Engineer: The target is UPF0102 protein D6689_01370 from Myxococcia.

Target sequence: MVRDRRLDAGRAAERVAVRYLRRKGLRIVARNVRLPSGEIDIVARDGDTLVFVEVRCRASGRWGTALDAIGPAKQHQVARVAEAYLTRHPASACRFDVVGVTGDVVVHIEDAFRPDDRAFARTW

Starting minibinder: MSLLEYLSLPRRSNFGSVSDLIKAYDEVLEKIAKENGGKISGEDFKRYLRNLREHIKEFEEKQKEQ

A model of the two together, with the target as the first chain:
């Protein structure tokens, strides 16, 4: 079967992100979580903390490449998916991370944003 | 090296284009992350972005003065 080059790039970036997160001691508990409210690329655990991860892939080393701003609409979408996920999988804490991948280079933004939804106890 | 020291590095150079300036900041971001096991906090990343945007603005203003 012939693979789409765009799909291959996205799958490769996700694999790099998963490998990175595992090396840092996180446990991957779900991938490509799709709900009516949206999608989360990776759900992982860092101890008792549930970590919702957005993976970004850029072709070259510009702009801190994988780290284009997560706009308010995307933040809200991710927060709502996370809220739904937490209802069925309770955790003592959660956070939202971004993992940027350019080739083999990884930049991990820990605690990249805080939703202002009342479903989450913490704010910035 | 502190976040402030890293953010000073691009200011020690002259750039021929915005693209080269941005590349220098990409390198700084990677150095910050590398020192911290691949990580940068969301707070530090926001400071990084603010510094990048300010420097771009200054560069563009200098180009207009020419």
């Amino acid at each position: 079967m012939v693979r789409d080059r765009r799909l291959d790039a996205g799958r490769a970036a996700e694999r790099v992100a998963v490998r990175y997160l595992r090396r840092k001691g996180l446990r991957i508990v779900a991938r490509n979580v799709r709900l009516p409210s949206g999608e989360i690329d990776i759900v992982a655990r860092d101890g008792d903390t549930l970590v919702f991860v957005e993976v970004r892939c850029r072709a070259s080393g510009r702009w801190g490449t994988a780290l284009d701003a997560i706009g308010p609409a995307k933040q809200h979408q991710v927060a709502r998916v996370a809220e739904a996920y937490l209802t069925r999988h309770p955790a003592s804490a959660c956070r939202f991370d971004v993992v940027g991948v350019t080739g083999d280079v990884v930049v991990h933004i820990e605690d990249a944003f805080r939703p202002d939804d009342r479903a989450f106890a913490r704010t910035w | 090296m502190s976040l402030l020291e890293y953010l000073s590095l691009p200011r020690r150079s002259n750039f021929g284009s915005v693209s080269d300036l941005i590349k220098a900041y990409d390198e700084v971001l990677e150095k910050i992350a590398k020192e911290n096991g691949g990580k940068i906090s969301g707070e530090d990343f926001k400071r990084y972005l603010r510094n990048l945007r300010e420097h771009i603005k200054e560069f563009e203003e200098k180009q207009k003065e020419q």

Analyst: Everything said here about structures and binding outcomes comes from computational prediction rather than measurement.

Engineer: The first trial makes S19D and D26K in the binder's second helix. What happens?

Analyst: Ser19 grazes target Arg62, while Asp26 rests against target Arg62 and Trp63 and hydrogen-bonds to the Trp63 backbone. The pair is predicted to be deleterious, so the starting sequence remains the working design. Asp19 has no lasting contact, and Lys26 only brushes target Thr102. Lysine cannot accept a hydrogen bond as aspartate does, and its positive charge probably sits poorly beside arginine.

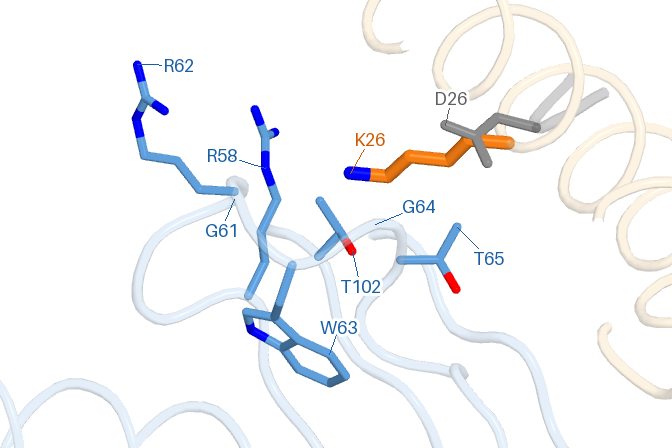
D26K near target Arg58, Arg62, Trp63 and Thr102, with the old side chain gray, the new one orange and target residues blue. Dashes in these pictures mark polar contacts in a single prediction; the text counts only contacts that most of the models share.

Engineer: What about F45V and K46M in the third helix?

Analyst: Phe45 lies against target Leu67 and Ile109, and Lys46 just reaches target Ala112. These mutations are predicted to be strongly deleterious and are dropped. No reliable binding pose emerges. Valine may be too short to cover that hydrophobic patch, though K46M could contribute.

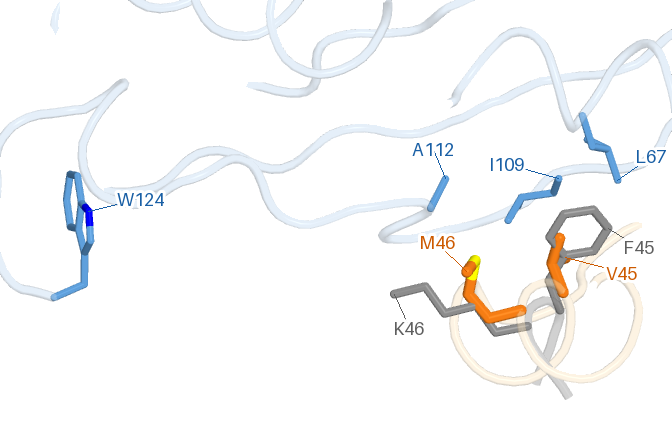
F45V and K46M with target Leu67, Ile109, Ala112 and Trp124.

Engineer: And F45L with I56V, in the same helix?

Analyst: Phe45 again starts on target Leu67 and Ile109, while Ile56 has no regular partner on the target. The prediction is again strongly deleterious, and neither is kept. The binder cannot be placed with confidence. Leucine is hydrophobic too, so the ring's size and shape may matter, unless Val56 unsettles the binder's own fold.

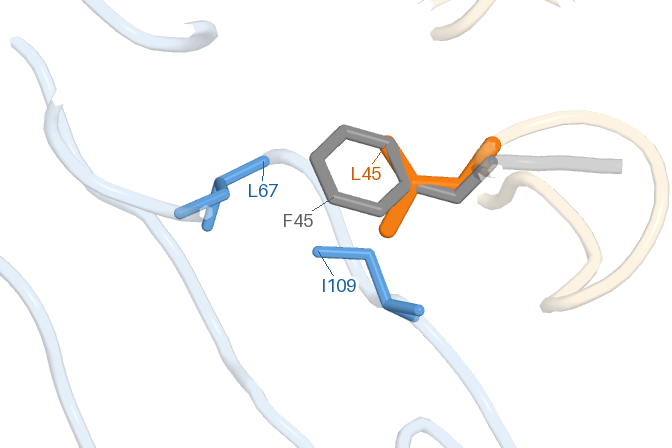
F45L beside target Leu67 and Ile109.

Engineer: How do Y48W and E54Q fare, also in the third helix?

Analyst: Neither Tyr48 nor Glu54 touches the target consistently. The trial is predicted to be beneficial, and both mutations enter the working design. Trp48 now lies against target Trp63 and Gly64, while Gln54 stays out of contact. The larger ring probably reaches surface that tyrosine misses, although its effect is not isolated.

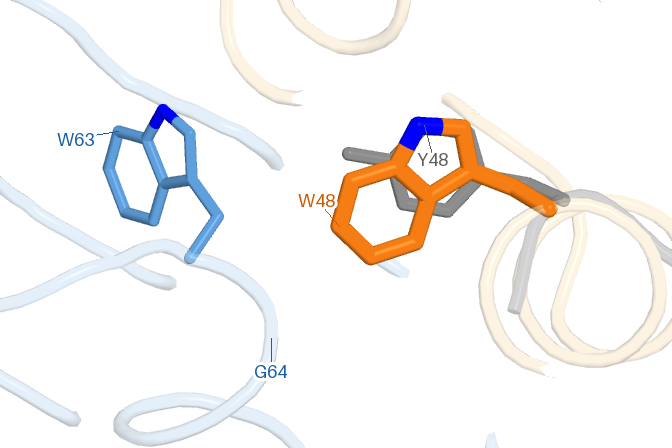
Y48W with target Trp63 and Gly64.

Engineer: What do L49K and L52Q do on that helix?

Analyst: Leu49 skims target Gly64 and Asp68, and Leu52 skims Gly64. The result is predicted to be neutral, leaving the working design as it is. Lys49 forms a salt bridge with Asp68, and Gln52 loses touch with the target. An exposed ion pair may gain little more than it costs to displace water.

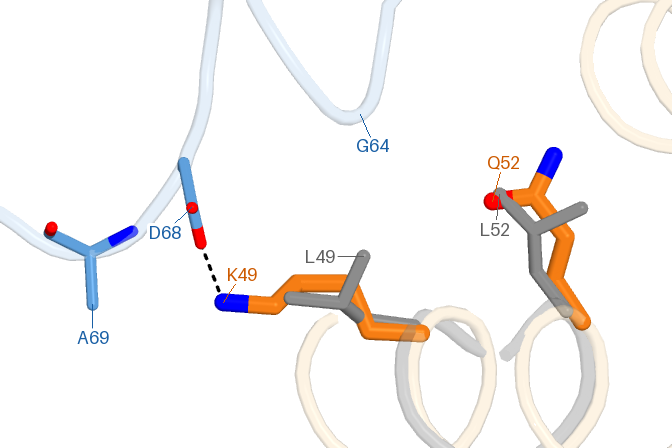
L49K and L52Q near target Gly64, Asp68 and Ala69.

Engineer: Suppose the second helix takes A33V and the third takes R53K.

Analyst: Ala33 sits on target Val107, and Arg53 forms a salt bridge with target Asp68. This pair is predicted to be beneficial and is carried forward. Val33 and Lys53 keep the same partners, while binder Asp26 stops packing against target Arg62. Valine may fit Val107 more snugly, but the contacts do not clearly explain the gain.

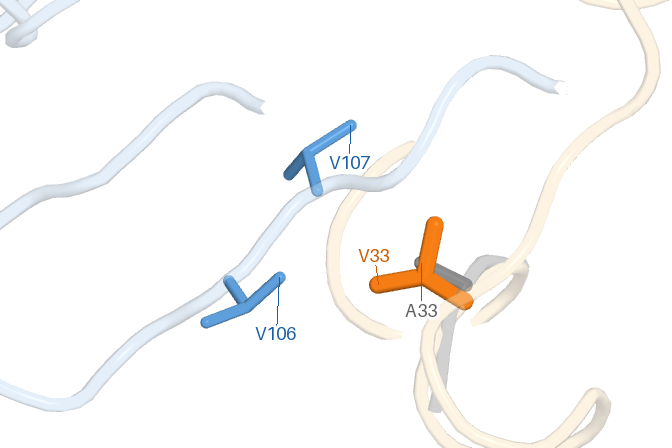
A33V beside target Val106 and Val107.

Engineer: What if I22E, in the second helix, accompanies L52Q in the third?

Analyst: In the working design, Ile22 leans on target Arg62 and Leu52 grazes target Gly64. The combination is predicted to be beneficial, so both are adopted. The new residues retain those contacts. Nearby, binder Ser19 gains a hydrogen bond to Arg62, and binder Asp26 packs against it again. A more polar setting may suit this arginine, though neither mutation is tested alone.

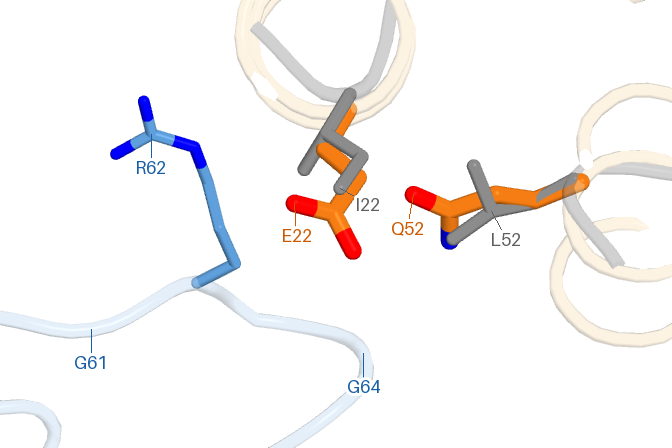
I22E and L52Q with target Gly61, Arg62 and Gly64.

Engineer: How about S41R on the binder's strand, with F45M in the third helix?

Analyst: Ser41 lightly touches target Ile109 and Glu110, and Phe45 covers target Leu67 and Ile109. A strongly deleterious effect is predicted, and the working design stands. Met45 keeps both partners and Arg41 adds a faint contact with target Asp111, but binder Gly37 loses its backbone hydrogen bond to target Tyr20. Flexible methionine may seat the binder less well than a flat ring, or arginine may disturb the strand.

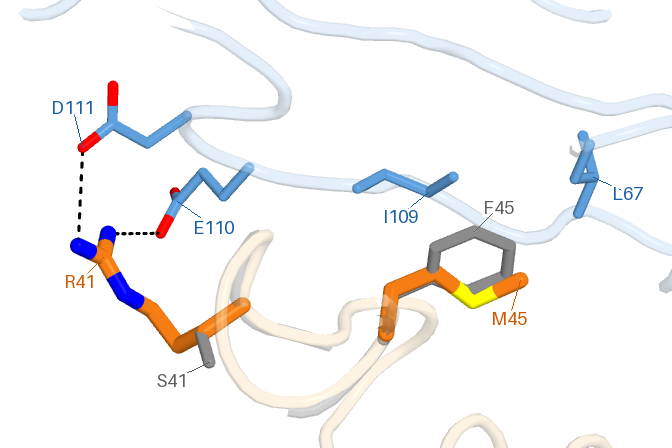
F45M and S41R with target Leu67, Ile109, Glu110 and Asp111.

Engineer: What comes of K39H on the strand and W48H in the third helix?

Analyst: Lys39 lies along target His108 and Glu110, forming a salt bridge with the latter, and Trp48 meets target Trp63 and Gly64. Together the mutations are predicted to be strongly deleterious and are set aside. His39 keeps the packing without the salt bridge, and His48 has no stable contact. The hydrogen bond to target Tyr20 shifts from binder Gly37 to Gly38. Mostly uncharged and smaller than tryptophan, histidine plausibly falls short in both roles.

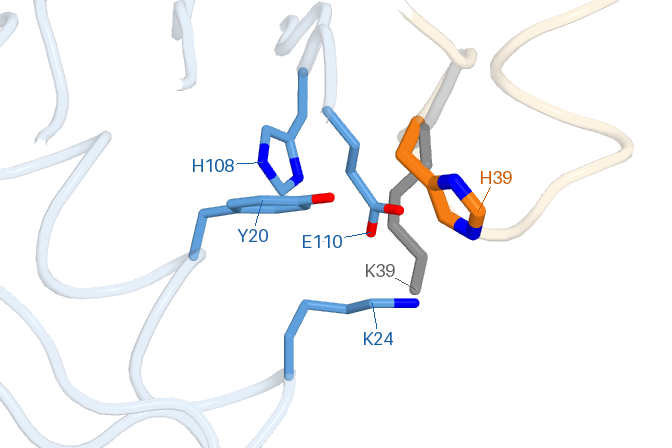
K39H with target Tyr20, Lys24, His108 and Glu110.

Engineer: And S19K with E22W in the second helix?

Analyst: Ser19 hydrogen-bonds to target Arg62, and Glu22 rests against it. This trial is predicted to be deleterious, so both residues stay. Trp22 still meets Arg62, but Lys19 makes no persistent contact. Losing the hydrogen bond and making the arginine's surroundings more positive may both count against it.

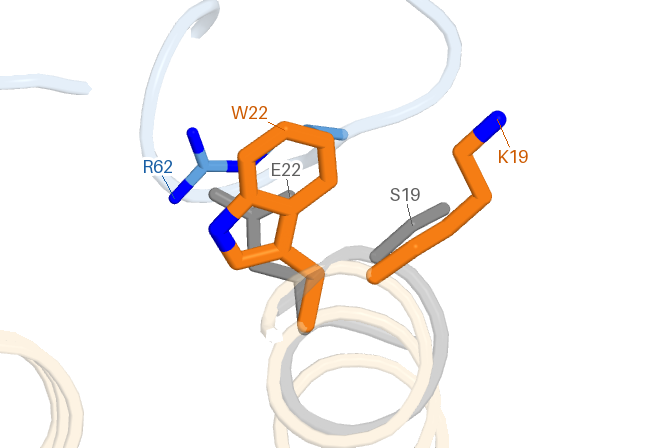
E22W and S19K around target Arg62.

Engineer: What happens with E30A in the second helix and I40A on the strand?

Analyst: Glu30 forms a salt bridge with target Arg58, and both packs against and hydrogen-bonds to target Trp63. Ile40 pairs its backbone with target His108 and Glu110 and sets its side chain on target Ile109. The alanines are predicted to be strongly deleterious and are discarded. There is no dependable pose to inspect. Removing polar and hydrophobic anchors together probably leaves too little support.

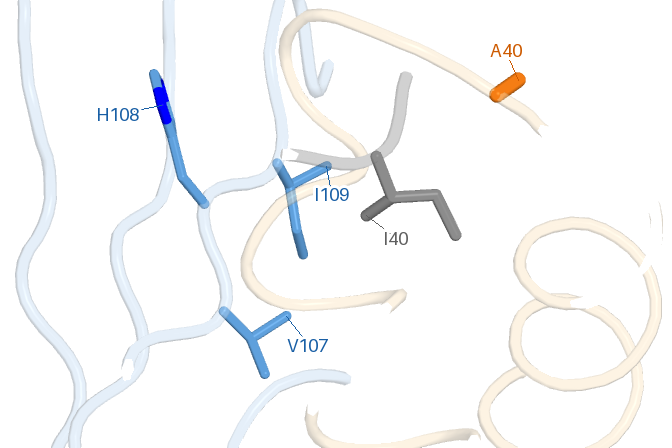
I40A, overlaid on the working design's pose, with target Val107, His108 and Ile109.

Engineer: How does I40L on the strand do with E22N in the second helix?

Analyst: Ile40 supplies the backbone pairing and the contact with target Ile109, while Glu22 touches target Arg62. The change is predicted to be strongly deleterious, and neither mutation is retained. Asn22 still meets Arg62, and Leu40 keeps its backbone bonds but comes off Ile109. Binder Leu29 also leaves target Val107, and binder Gly37 loses its bond to target Tyr20. Leucine's different branching may shift how the binder sits.

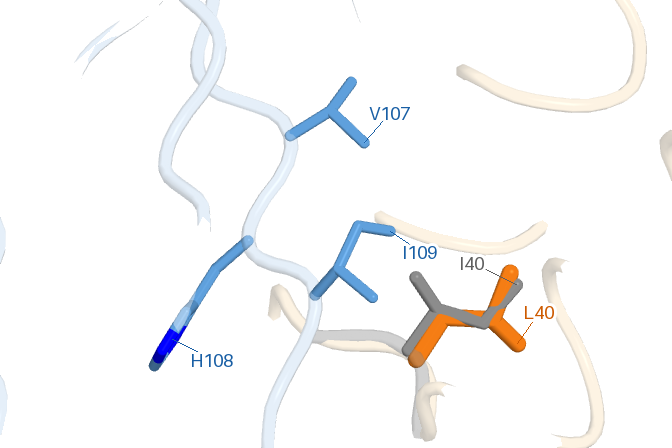
I40L beside target Val107, His108 and Ile109.

Engineer: What about I40V, paired with K23F in the second helix?

Analyst: Ile40 has the same strand contacts, and Lys23 only brushes target Arg62. This too is predicted to be strongly deleterious, leaving the working design unchanged. Val40 preserves the backbone bonds and the packing on target Ile109, and Phe23 settles against Arg62, but binder Gly37 again loses target Tyr20. The contacts hardly explain so large a drop. Valine may underfill the site, or Phe23 may be at fault.

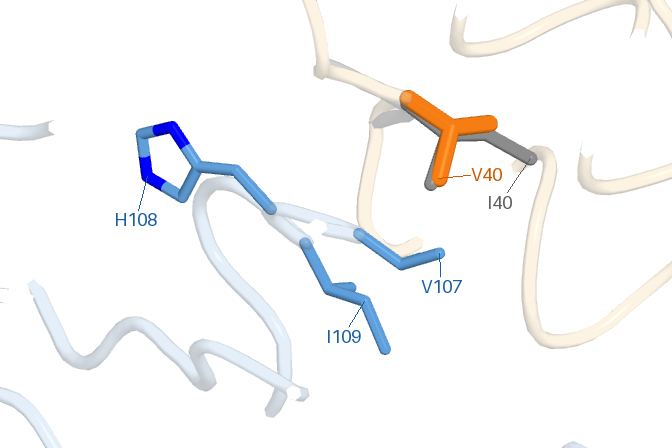
I40V with target Val107, His108 and Ile109.

Engineer: And if I40L comes with L29Y in the second helix?

Analyst: Leu29 nestles against target Trp63 and Val107, and Ile40 against target Ile109 on the paired strand. The predicted effect is strongly deleterious, so the pair is dropped. The variant has no trustworthy pose. Tyrosine may crowd its site, and leucine may again fit poorly at position 40.

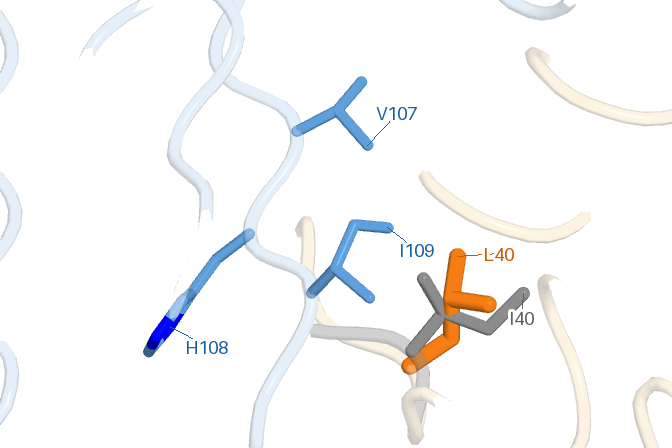
I40L near target Val107, His108 and Ile109.

Engineer: What follows from E30Q in the second helix and K39G on the strand?

Analyst: Glu30 engages target Arg58 and Trp63, and Lys39 engages target His108 and Glu110. Replacing them is predicted to be strongly deleterious, so they remain. Gln30 only grazes target Trp63 and Val105, and Gly39 only grazes target Tyr20 and His108. The salt bridges vanish, as do the hydrogen bonds from binder Gly37 to target Tyr20 and Lys24. Lost charge pairing is a likely cause, and glycine may also loosen the strand.

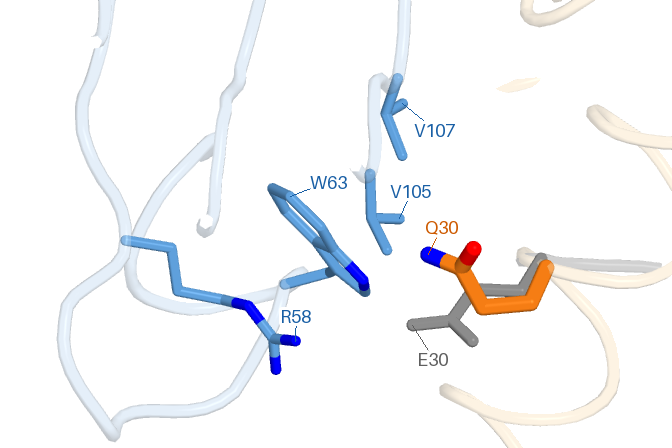
E30Q with target Arg58, Trp63, Val105 and Val107.

Engineer: How do D26Y in the second helix and K39E on the strand turn out?

Analyst: Asp26 now forms salt bridges with target Arg58 and Arg62, besides its packing and its bond to the target Trp63 backbone. Lys39 pairs with target Glu110. The mutations are predicted to be strongly deleterious and are not kept. No convincing pose is found. Tyrosine gives up the charge that suits the arginines, and Glu39 probably repels Glu110.

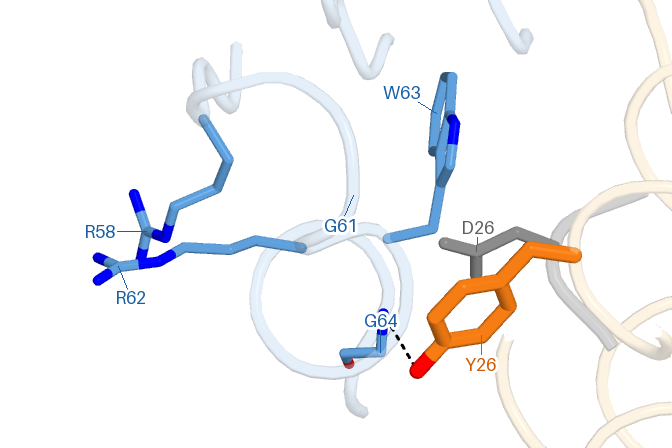
D26Y near target Arg58, Arg62 and Trp63.

Engineer: What about E22Q in the second helix and K53A in the third?

Analyst: Glu22 rests on target Arg62, and Lys53 forms a salt bridge with target Asp68. The trial is predicted to be neutral, and the working design is retained. Gln22 stays on Arg62, Ala53 loses contact, and binder Glu30 gains packing against target Val105. Neither charge appears essential, although opposing effects could cancel.

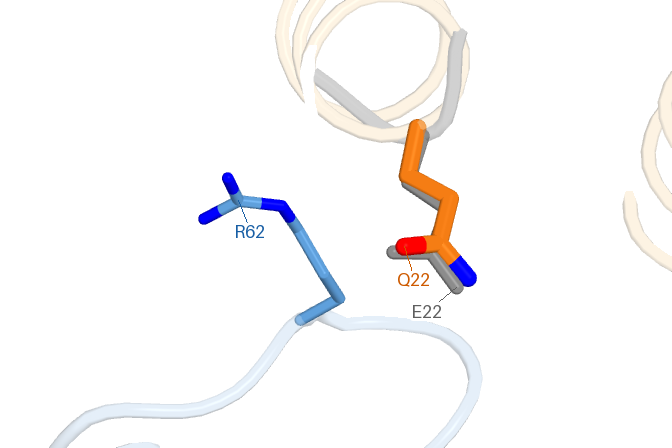
E22Q beside target Arg62.

Engineer: Which design comes out best overall?

Analyst: It is the working design carrying I22E, A33V, Y48W, L52Q, R53K and E54Q. Together these are predicted to be strongly beneficial relative to the start, and the interface is modelled with confidence.

Final sequence: MSLLEYLSLPRRSNFGSVSDLEKAYDEVLEKIVKENGGKISGEDFKRWLRNQKQHIKEFEEKQKEQ

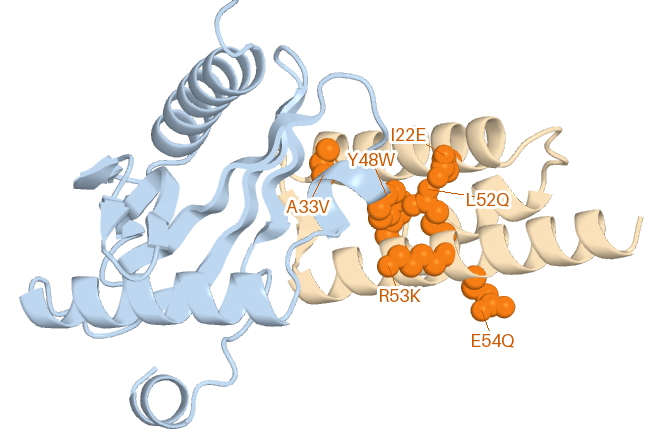
The whole final complex, with the target pale blue, the binder pale orange and side chains that differ from the start as orange spheres.

Engineer: What does this target want from a binder?

Analyst: The predictions favor a binder whose backbone, at Gly38, Ile40 and Gly42, pairs with target His108 and Glu110, while binder Gly37 reaches target Tyr20 and Lys24. Around that strand, they favor closely fitted hydrophobic side chains: Ile40 on target Ile109, Phe45 on target Leu67 and Ile109, Leu29 and Val33 on target Val107, and a large ring at 48 on target Trp63 and Gly64.

They also favor matched charges, with binder Asp26 and Glu30 facing the target's Arg58 and Arg62 region and binder Lys39 facing target Glu110. Serine at binder position 19 and glutamate or glutamine at 22 suit Arg62, whereas salt bridges to target Asp68 seem optional.

Because the mutations come in pairs, each position's role is an inference. Still, the predictions argue against removing or reversing the binder's charges at 26, 30 and 39, shrinking Trp48, or replacing Ile40 or Phe45, even with similar hydrophobic residues.